The target was a glutaredoxin-like protein from Boreoeutheria.

Target sequence: MLWFQGNSMQLAKHSFLLLLRNLSASKTALPVLTLFTKDPCPLCDEAKEVLEPYRNRFILQEVDITLPENSAWYDRYKFDIPVFHLNGQFLMMHRVNLSKLEKQLQKLEQQGAGG

Starting antibody Fv, numbered sequentially along each chain: VH: EVQLQESGPSLVKPSQTLSLTCSVTGDSITNDYWSWIRKFPGNKLEYMGYIFRNGDTFYHPSLKSRISITRDTSKNQHYLQLSSVTTEDTATYYCANSLLEYWGEGTLVTVSA VL: DIVLTQSPATLSVTPGDSVSLSCRASQSVVIALHWYQQKSHESPRLLIKYASRSVSGIPSRFSGSGSGTDFTLSINSVETEDFGMYFCQQSDELPYTFGGGTKLEIK

Predicted structure:
């Protein structure tokens, strides 16, 4: 079967899981902010501009939901992009919520500093 | 270029429902989310709410029992309904995009007995 | 709701003066603070977004600064076309809110 694996496609799940494992194995203290996006996405482009001053506090990963390997994300998020995950966990969607992001980044930075 | 235009009645009687249309040209309404804002006499601006491209809405808590924002994607329009109006709802009503960069011309709605 | 307090309420200046308009938020909005100009019988016009980011088509004499709770719109060498109302608006927390405005008028 070519199951492209929306929630039924094994390949898309494996790509996502590999991404999460690689990010969690990083030795840096920087969290990964994942932006689910497509081309064109004016709201996603604006979100990236809003985030630019914060780029030293996280690693930005972009996931184009229209690529064949991401069909599960397409089915899940196509009407909701921009969608953001922080270290693999849902954070916010539709717009950047800077206060929410700031609180989560501070929390992670304090945990890294304390050990 | 994105352009927005409000239309609807300029005079509404108390207790009736205020109904406005925002017509959007230059982009599909499914590419953004769309807001309603009103400006009262005395220059006070109030964000009323929005409809997102998935159909989800946000409404200002003070209006939540009276407001409805809907859309018709085939006409590229979104709509405001505000029920049970009083004279305190007299304002200029604007539609705008999500970032409040593109605004309609505004339409004055007077609520008068 | 986040209250935005603008000061002064009215600012009387001569063309060529440089001016600063203040907006204070009742809680931090980080940088989610935007500035609008509104002239009589016109819709609001976005001048500055996210505290300090420029907007295409807006003269460079307009600039913004601040973060958290205290924000400033600066107009360098005011021109006659700049007179009108100025509003700040926050987009950090719903409902979005606007300041009460500053009227910039000719002295």
């Amino acid at each position: 079967m070519l199951w492209f694996q929306g929630n039924s496609m094994q390949l898309a799940k494996h790509s996502f899981l590999l991404l999460l494992r690689n990010l969690s194995a990083s030795k840096t203290a920087l969290p990964v902010l994942t932006l689910f996006t497509k081309d064109p996405c004016p709201l996603c482009d604006e979100a990236k501009e809003v985030l630019e001053p914060y780029r030293n506090r996280f690693i930005l990963q972009e996931v184009d939901i229209t690529l064949p390997e991401n069909s599960a994300w397409y089915d899940r998020y196509k009407f909701d992009i921009p969608v953001f995950h922080l270290n693999g966990q849902f954070l916010m969607m539709h717009r950047v919520n800077l206060s929410k992001l700031e609180k989560q980044l501070q929390k992670l930075e304090q945990q890294g500093a304390g050990g | 270029e994105v352009q927005l235009q409000e239309s609807g009645p300029s005079l509404v009687k108390p207790s009736q429902t205020l109904s406005l249309t925002c017509s959007v040209t230059g982009d599909s309404i499914t590419n953004d989310y769309w807001s309603w804002i009103r400006k009262f006499p005395g220059n006070k601006l109030e964000y009323m709410g929005y409809i997102f491209r998935n159909g989800d809405t946000f409404y200002h808590p003070s209006l939540k029992s009276r407001i409805s924002i809907t859309r018709d994607t085939s006409k590229n329009q979104h709509y405001l309904q505000l029920s049970s109006v009083t004279t305190e709802d007299t304002a200029t009503y604007y539609c705008a995009n999500s970032l409040l960069e593109y605004w309609g011309e505004g339409t004055l709605v007077t609520v008068s007995a | 709701d986040i209250v935005l307090t603008q000061s002064p309420a009215t600012l009387s200046v001569t063309p060529g003066d440089s001016v600063s308009l203040s907006c204070r938020a009742s809680q931090s909005v980080v940088i989610a603070l935007h500035w609008y100009q509104q002239k009589s019988h016109e819709s609001p016009r976005l001048l500055i977004k996210y505290a300090s980011r420029s907007v295409s088509g807006i003269p460079s004499r307009f600039s913004g600064s601040g973060s958290g709770t205290d924000f400033t719109l600066s107009i360098n060498s005011v021109e006659t076309e700049d007179f009108g109302m100025y509003f700040c608006q926050q987009s950090d927390e719903l409902p979005y809110t606007f300041g009460g405005g500053t009227k910039l008028e000719i002295k």

All structures and outcomes described here were computed, and none was measured in an assay.

## Design 1: VL position 91

The first mutation was S to D at position 91 of VL, in CDR-L3, where the serine backbone hydrogen-bonded to target R95. The design ranked about level with the parent sequence and was not kept. D91 packed against R95 and formed a salt bridge with it, while VH R53 lost its packing on target I81. The charge pair may only have compensated for the contacts given up.

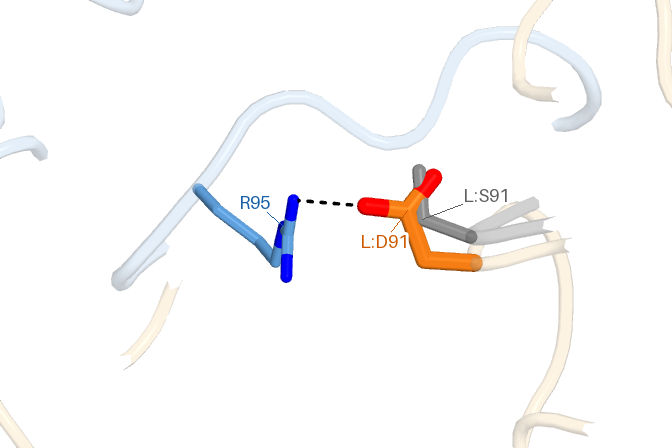
S to D at VL position 91 beside target R95, with the old side chain in gray, the new one in orange and the target in blue. Each close-up shows one of several predicted models, with close polar atoms joined by dashes; some don't hold up in repeat predictions, and the text doesn't count them.

## Design 2: VH position 53

In CDR-H2, R to S at position 53 replaced a residue that lay against target I81 and hydrogen-bonded to its backbone. This design underperformed severely in silico. The complex could not be modelled reliably, but serine was probably too short to reach the target loop.

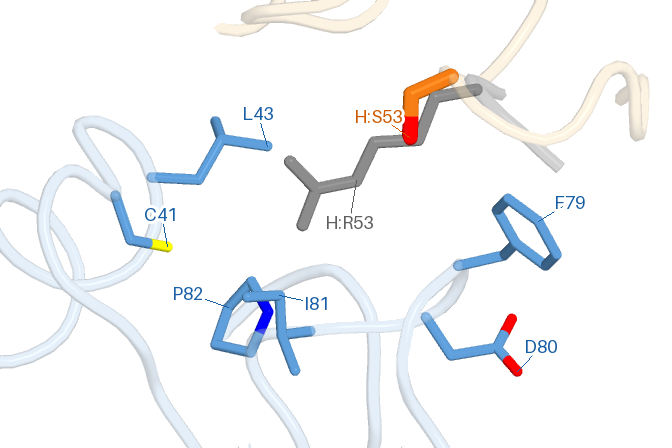
R to S at VH position 53, with target L43, F79, D80 and I81.

## Design 3: VH position 99

The mutation L to R at position 99, in CDR-H3, altered a residue that rested against target E46. It was predicted to boost binding, and the design became the parent sequence. R99 kept the packing and added a salt bridge to E46, while VL K49 lost its own bridge to that glutamate. Arginine likely suited the site because it offered both an aliphatic stem and a complementary charge.

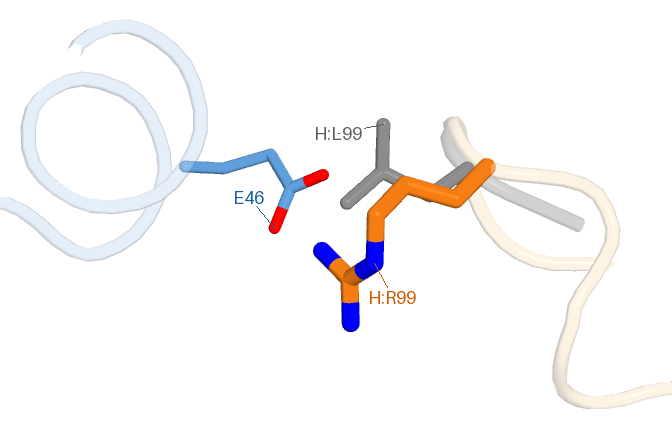
L to R at VH position 99, with target E46.

## Design 4: VH position 33

Y33 of CDR-H1 only grazed target L43, H94 and R95. With Y to G at position 33, the design ranked far worse than the parent sequence, and no dependable binding geometry emerged. Such light contacts did not explain the loss, although removing the ring may have left a cavity or loosened the loop.

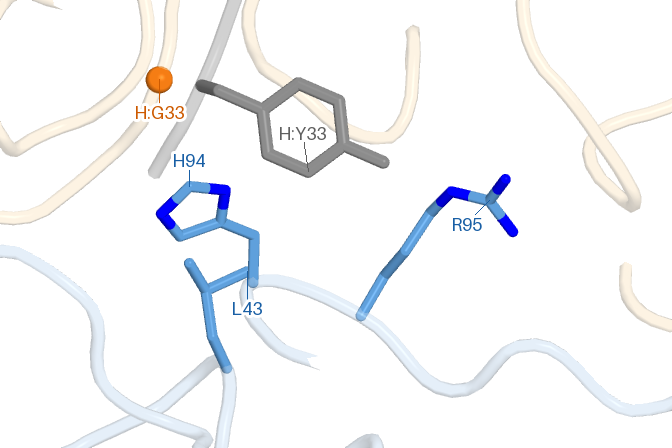
Y to G at VH position 33, with target L43, H94 and R95.

## Design 5: VH position 33

The same tyrosine, on the fringe of target L43, H94 and R95, was next mutated from Y to R at position 33. Predicted binding fell sharply, and the antibody's placement became uncertain. Length alone apparently could not replace the ring, and a positive charge near target R95 may have been an added burden.

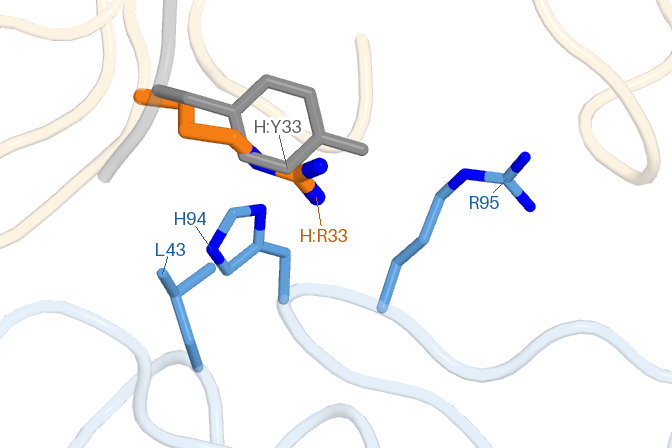
Y to R at VH position 33, with target L43, H94 and R95.

## Design 6: VH position 52

F to H at position 52 changed a CDR-H2 ring that packed against target L43, D80 and H94. The design ranked far below the parent sequence and yielded no trustworthy model of the complex. Histidine is smaller and more polar than phenylalanine, so it probably covered the hydrophobic surface around L43 less well.

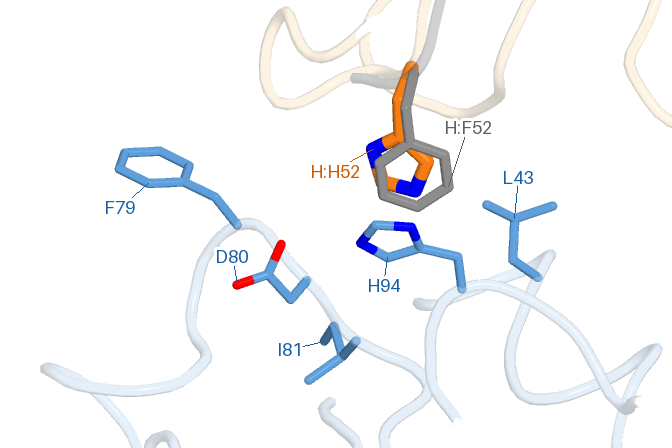
F to H at VH position 52, with target L43, D80 and H94.

## Design 7: VL position 30

In CDR-L1, V to N at position 30 replaced a valine in contact with target L98 and S99. The design underperformed in silico. N30 still touched L98 but now met S99 through a hydrogen bond. VL Y50 gained a hydrogen bond to target E46, and VL D92 stopped packing on S99. The new polar contacts seemingly did not repay the loss of close packing on this helix.

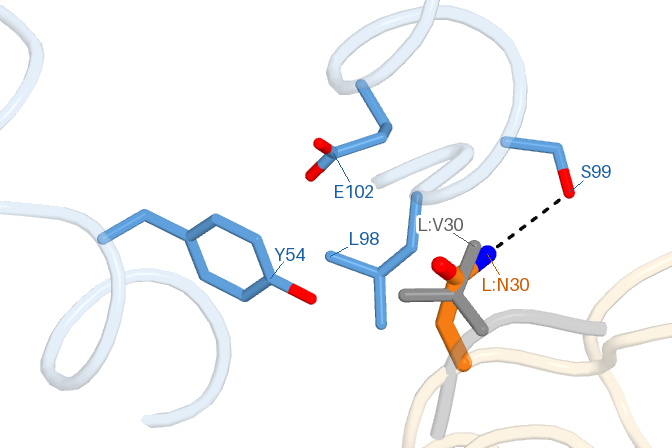
V to N at VL position 30, with target L98, S99 and E102.

## Design 8: VL position 92

D92 of CDR-L3 packed on target S99 and hydrogen-bonded to both its side chain and its backbone, while its own backbone bonded to target R95. The mutation D to T at position 92 was predicted to diminish binding greatly, and it left the docking unresolved. A carboxylate can accept several hydrogen bonds at the start of a helix, a role that neutral, branched threonine probably could not fill.

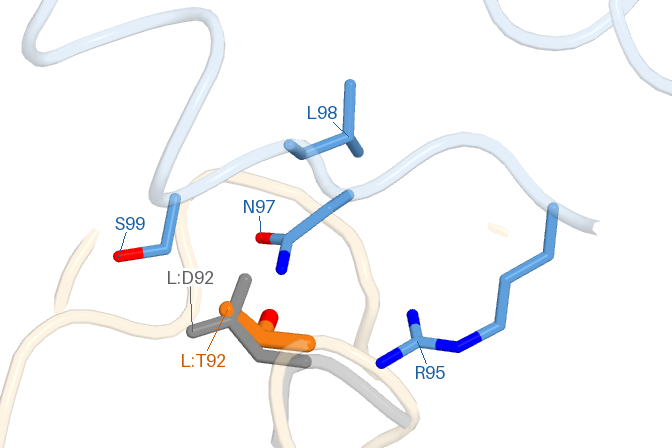
D to T at VL position 92, with target R95, N97, L98 and S99.

## Design 9: VH position 53

In the current parent sequence, VH R53 hydrogen-bonded to the backbone of target I81. With R to Y at position 53, the design outperformed that parent in silico and replaced it. Y53 retained a bond to the I81 backbone and packed against target L43, F79 and I81, and VH N54 gained a bond to the F79 backbone. Packing was lost between VH F52 and target D80, and between VL Y96 and target R95. Read alongside the serine result, this suggested a site that needed reach and hydrogen bonding, and that further rewarded a ring among its hydrophobic residues.

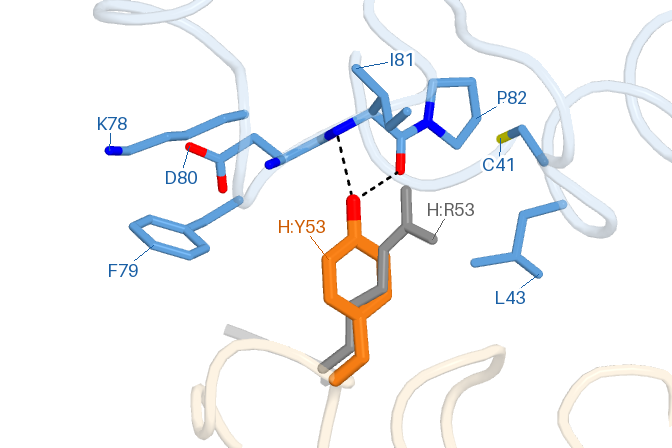
R to Y at VH position 53, with target L43, F79, D80 and I81.

## Design 10: VH position 31

N to Y at position 31 enlarged a CDR-H1 residue that brushed target P42 and L43. The design ranked worse than the parent sequence. Y31 lay against target K38 instead, so the ring may have been too large to settle beside P42, though the contacts gave no clear cause.

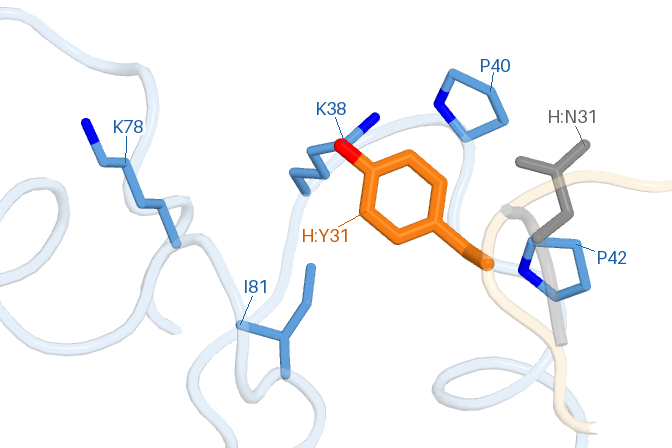
N to Y at VH position 31, with target K38, P40 and P42.

## Design 11: VH position 33

VH Y33, which by now packed on target L43, was mutated from Y to K at position 33. A large drop in predicted binding followed. K33 no longer packed on L43 and made only glancing contact with target H94 and R95, while VL R53 lost a hydrogen bond to the backbone of target V50. Like arginine, lysine was probably a poor substitute for a neutral ring so near R95.

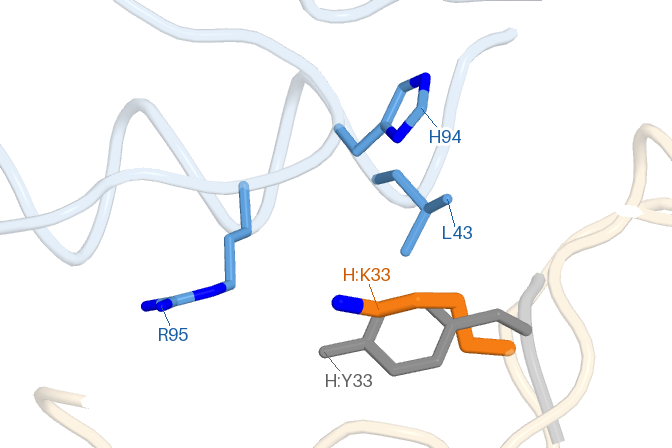
Y to K at VH position 33, with target L43, H94 and R95.

## Design 12: VL position 31

The mutation I to Q at position 31, in CDR-L1, replaced a side chain that packed on target L98. This design ranked better and was carried forward as the parent sequence. Q31 exchanged that packing for a hydrogen bond to target Y54. VL V30 also gained contact with target E102, and VL Y96 formed a hydrogen bond to target R95. The longer amide plausibly reached a polar partner unavailable to isoleucine, while VL V30 and Y50 still covered L98.

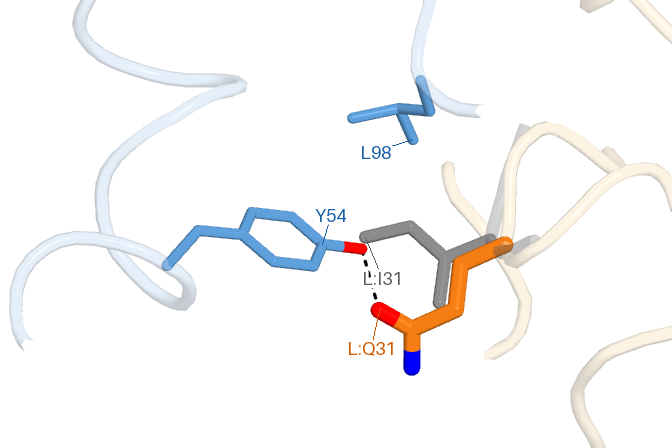
I to Q at VL position 31, with target Y54 and L98.

## Design 13: VL position 91

S to D at position 91 was tried again in the new background, where the serine backbone still bonded to target R95. The ranking was essentially unchanged, and the parent sequence was retained. D91 kept the backbone bond and added a salt bridge, but VL D92 and Y96 both lost hydrogen bonds to R95, and VH D32 came close to the like charge of target E46. The aspartate appeared to trade contacts with R95 for no net gain.

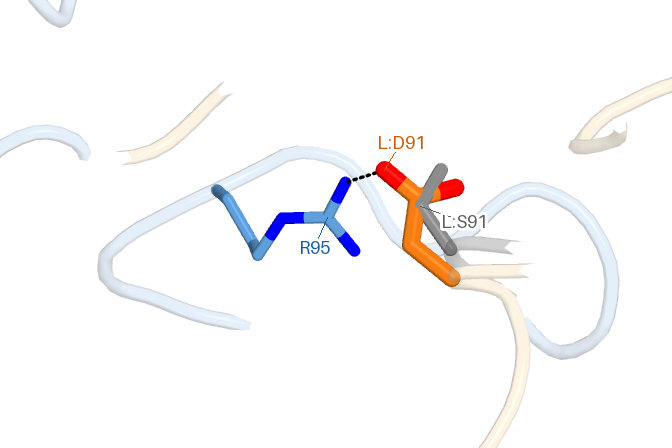
S to D at VL position 91, with target R95.

## Design 14: VH position 33

Y to F at position 33 removed only the hydroxyl from the VH tyrosine that lay against target L43. The design performed on a par with the parent sequence in silico and was not adopted. F33 had no persistent contact with the target, and VL Y96 lost its hydrogen bond to target R95. Since glycine, arginine and lysine had all fared much worse, the ring itself seemed to matter, perhaps by supporting neighbouring antibody residues more than by touching L43.

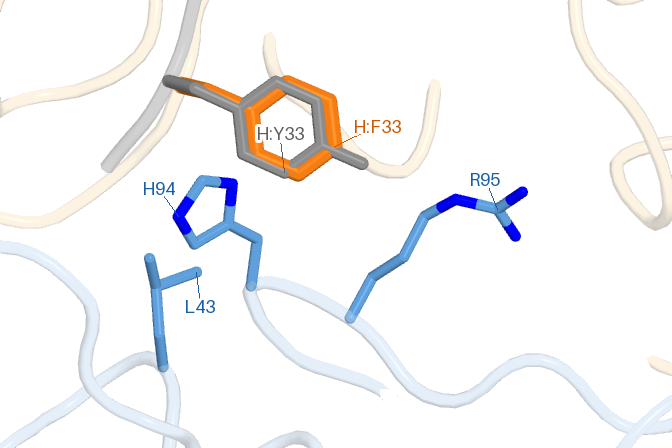
Y to F at VH position 33, with target L43, H94 and R95.

## Design 15: VL position 50

In CDR-L2, Y to V at position 50 shortened a side chain that packed on target V50 and L98. The mutation was predicted to diminish binding substantially. Valine scarcely reached either residue, and VL R53 lost its packing on target V50 and P53 as well as its bond to the V50 backbone. VH Y53 gained a bond to the backbone of target D80. The tyrosine had likely bridged the two target helices and helped to seat the rest of CDR-L2.

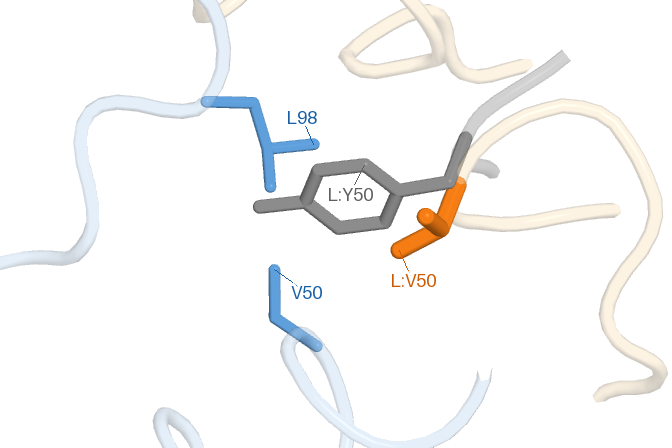
Y to V at VL position 50, with target V50 and L98.

## Design 16: VH position 99

R to S at position 99 removed the VH arginine that packed and formed a salt bridge with target E46. The design ranked below the parent sequence. The serine made only marginal contact with E46, and VL V30, D92 and Y96 lost contacts with target E102, S99 and R95, respectively. Arginine had now surpassed both leucine and serine, which was consistent with a need for length and positive charge together.

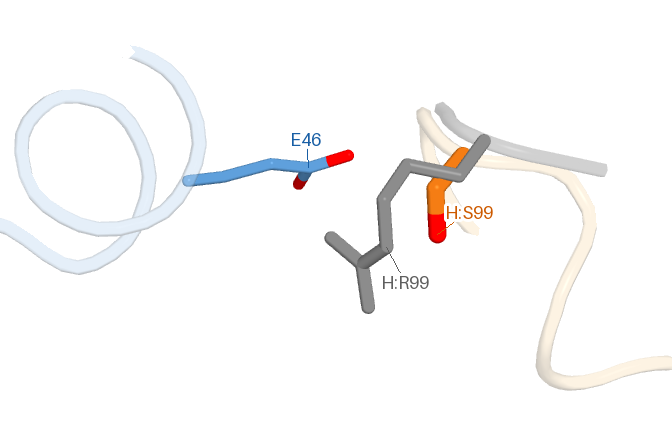
R to S at VH position 99, with target E46.

## The resulting design

Design 12 was the best overall. It carried R to Y at position 53 and L to R at position 99 in VH, together with I to Q at position 31 in VL. It ranked far better than the starting antibody, and its interface was predicted with confidence.

Final sequence: VH: EVQLQESGPSLVKPSQTLSLTCSVTGDSITNDYWSWIRKFPGNKLEYMGYIFYNGDTFYHPSLKSRISITRDTSKNQHYLQLSSVTTEDTATYYCANSRLEYWGEGTLVTVSA VL: DIVLTQSPATLSVTPGDSVSLSCRASQSVVQALHWYQQKSHESPRLLIKYASRSVSGIPSRFSGSGSGTDFTLSINSVETEDFGMYFCQQSDELPYTFGGGTKLEIK

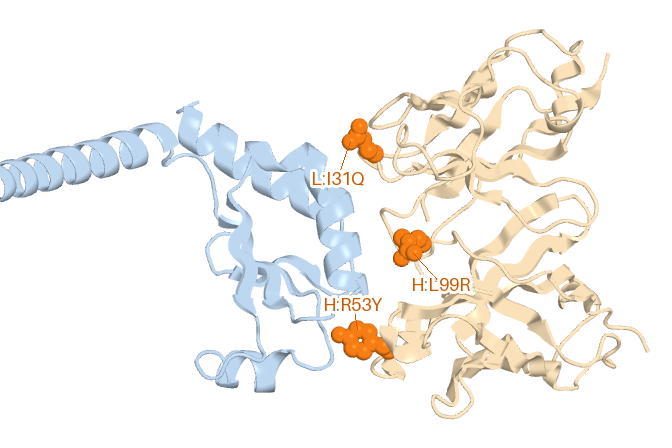
The final complex, with the target in pale blue, the antibody in pale orange and the side chains that differ from the start as orange spheres.

## What the predictions favored

On the VH side, the predictions favored aromatic residues around target L43, F79, I81 and H94: phenylalanine at position 52, tyrosine with its backbone-directed hydrogen bond at 53, and either ring at 33. Target E46 was best met by a long, positively charged side chain at VH 99.

On the VL side, they favored tyrosine at position 50 across target V50 and L98, a small hydrophobic residue at 30 against L98, an amide at 31 reaching target Y54, and aspartate at 92 bonding to target S99. Target R95 was already engaged by CDR-L3, and an added acid at VL 91 brought no predicted benefit.

The changes to avoid were shortening VH 53, VH 99 or VL 50, placing glycine or a positive charge at VH 33, and putting a bulky ring at VH 31. The predictions also disfavored histidine at VH 52, asparagine at VL 30 and threonine at VL 92.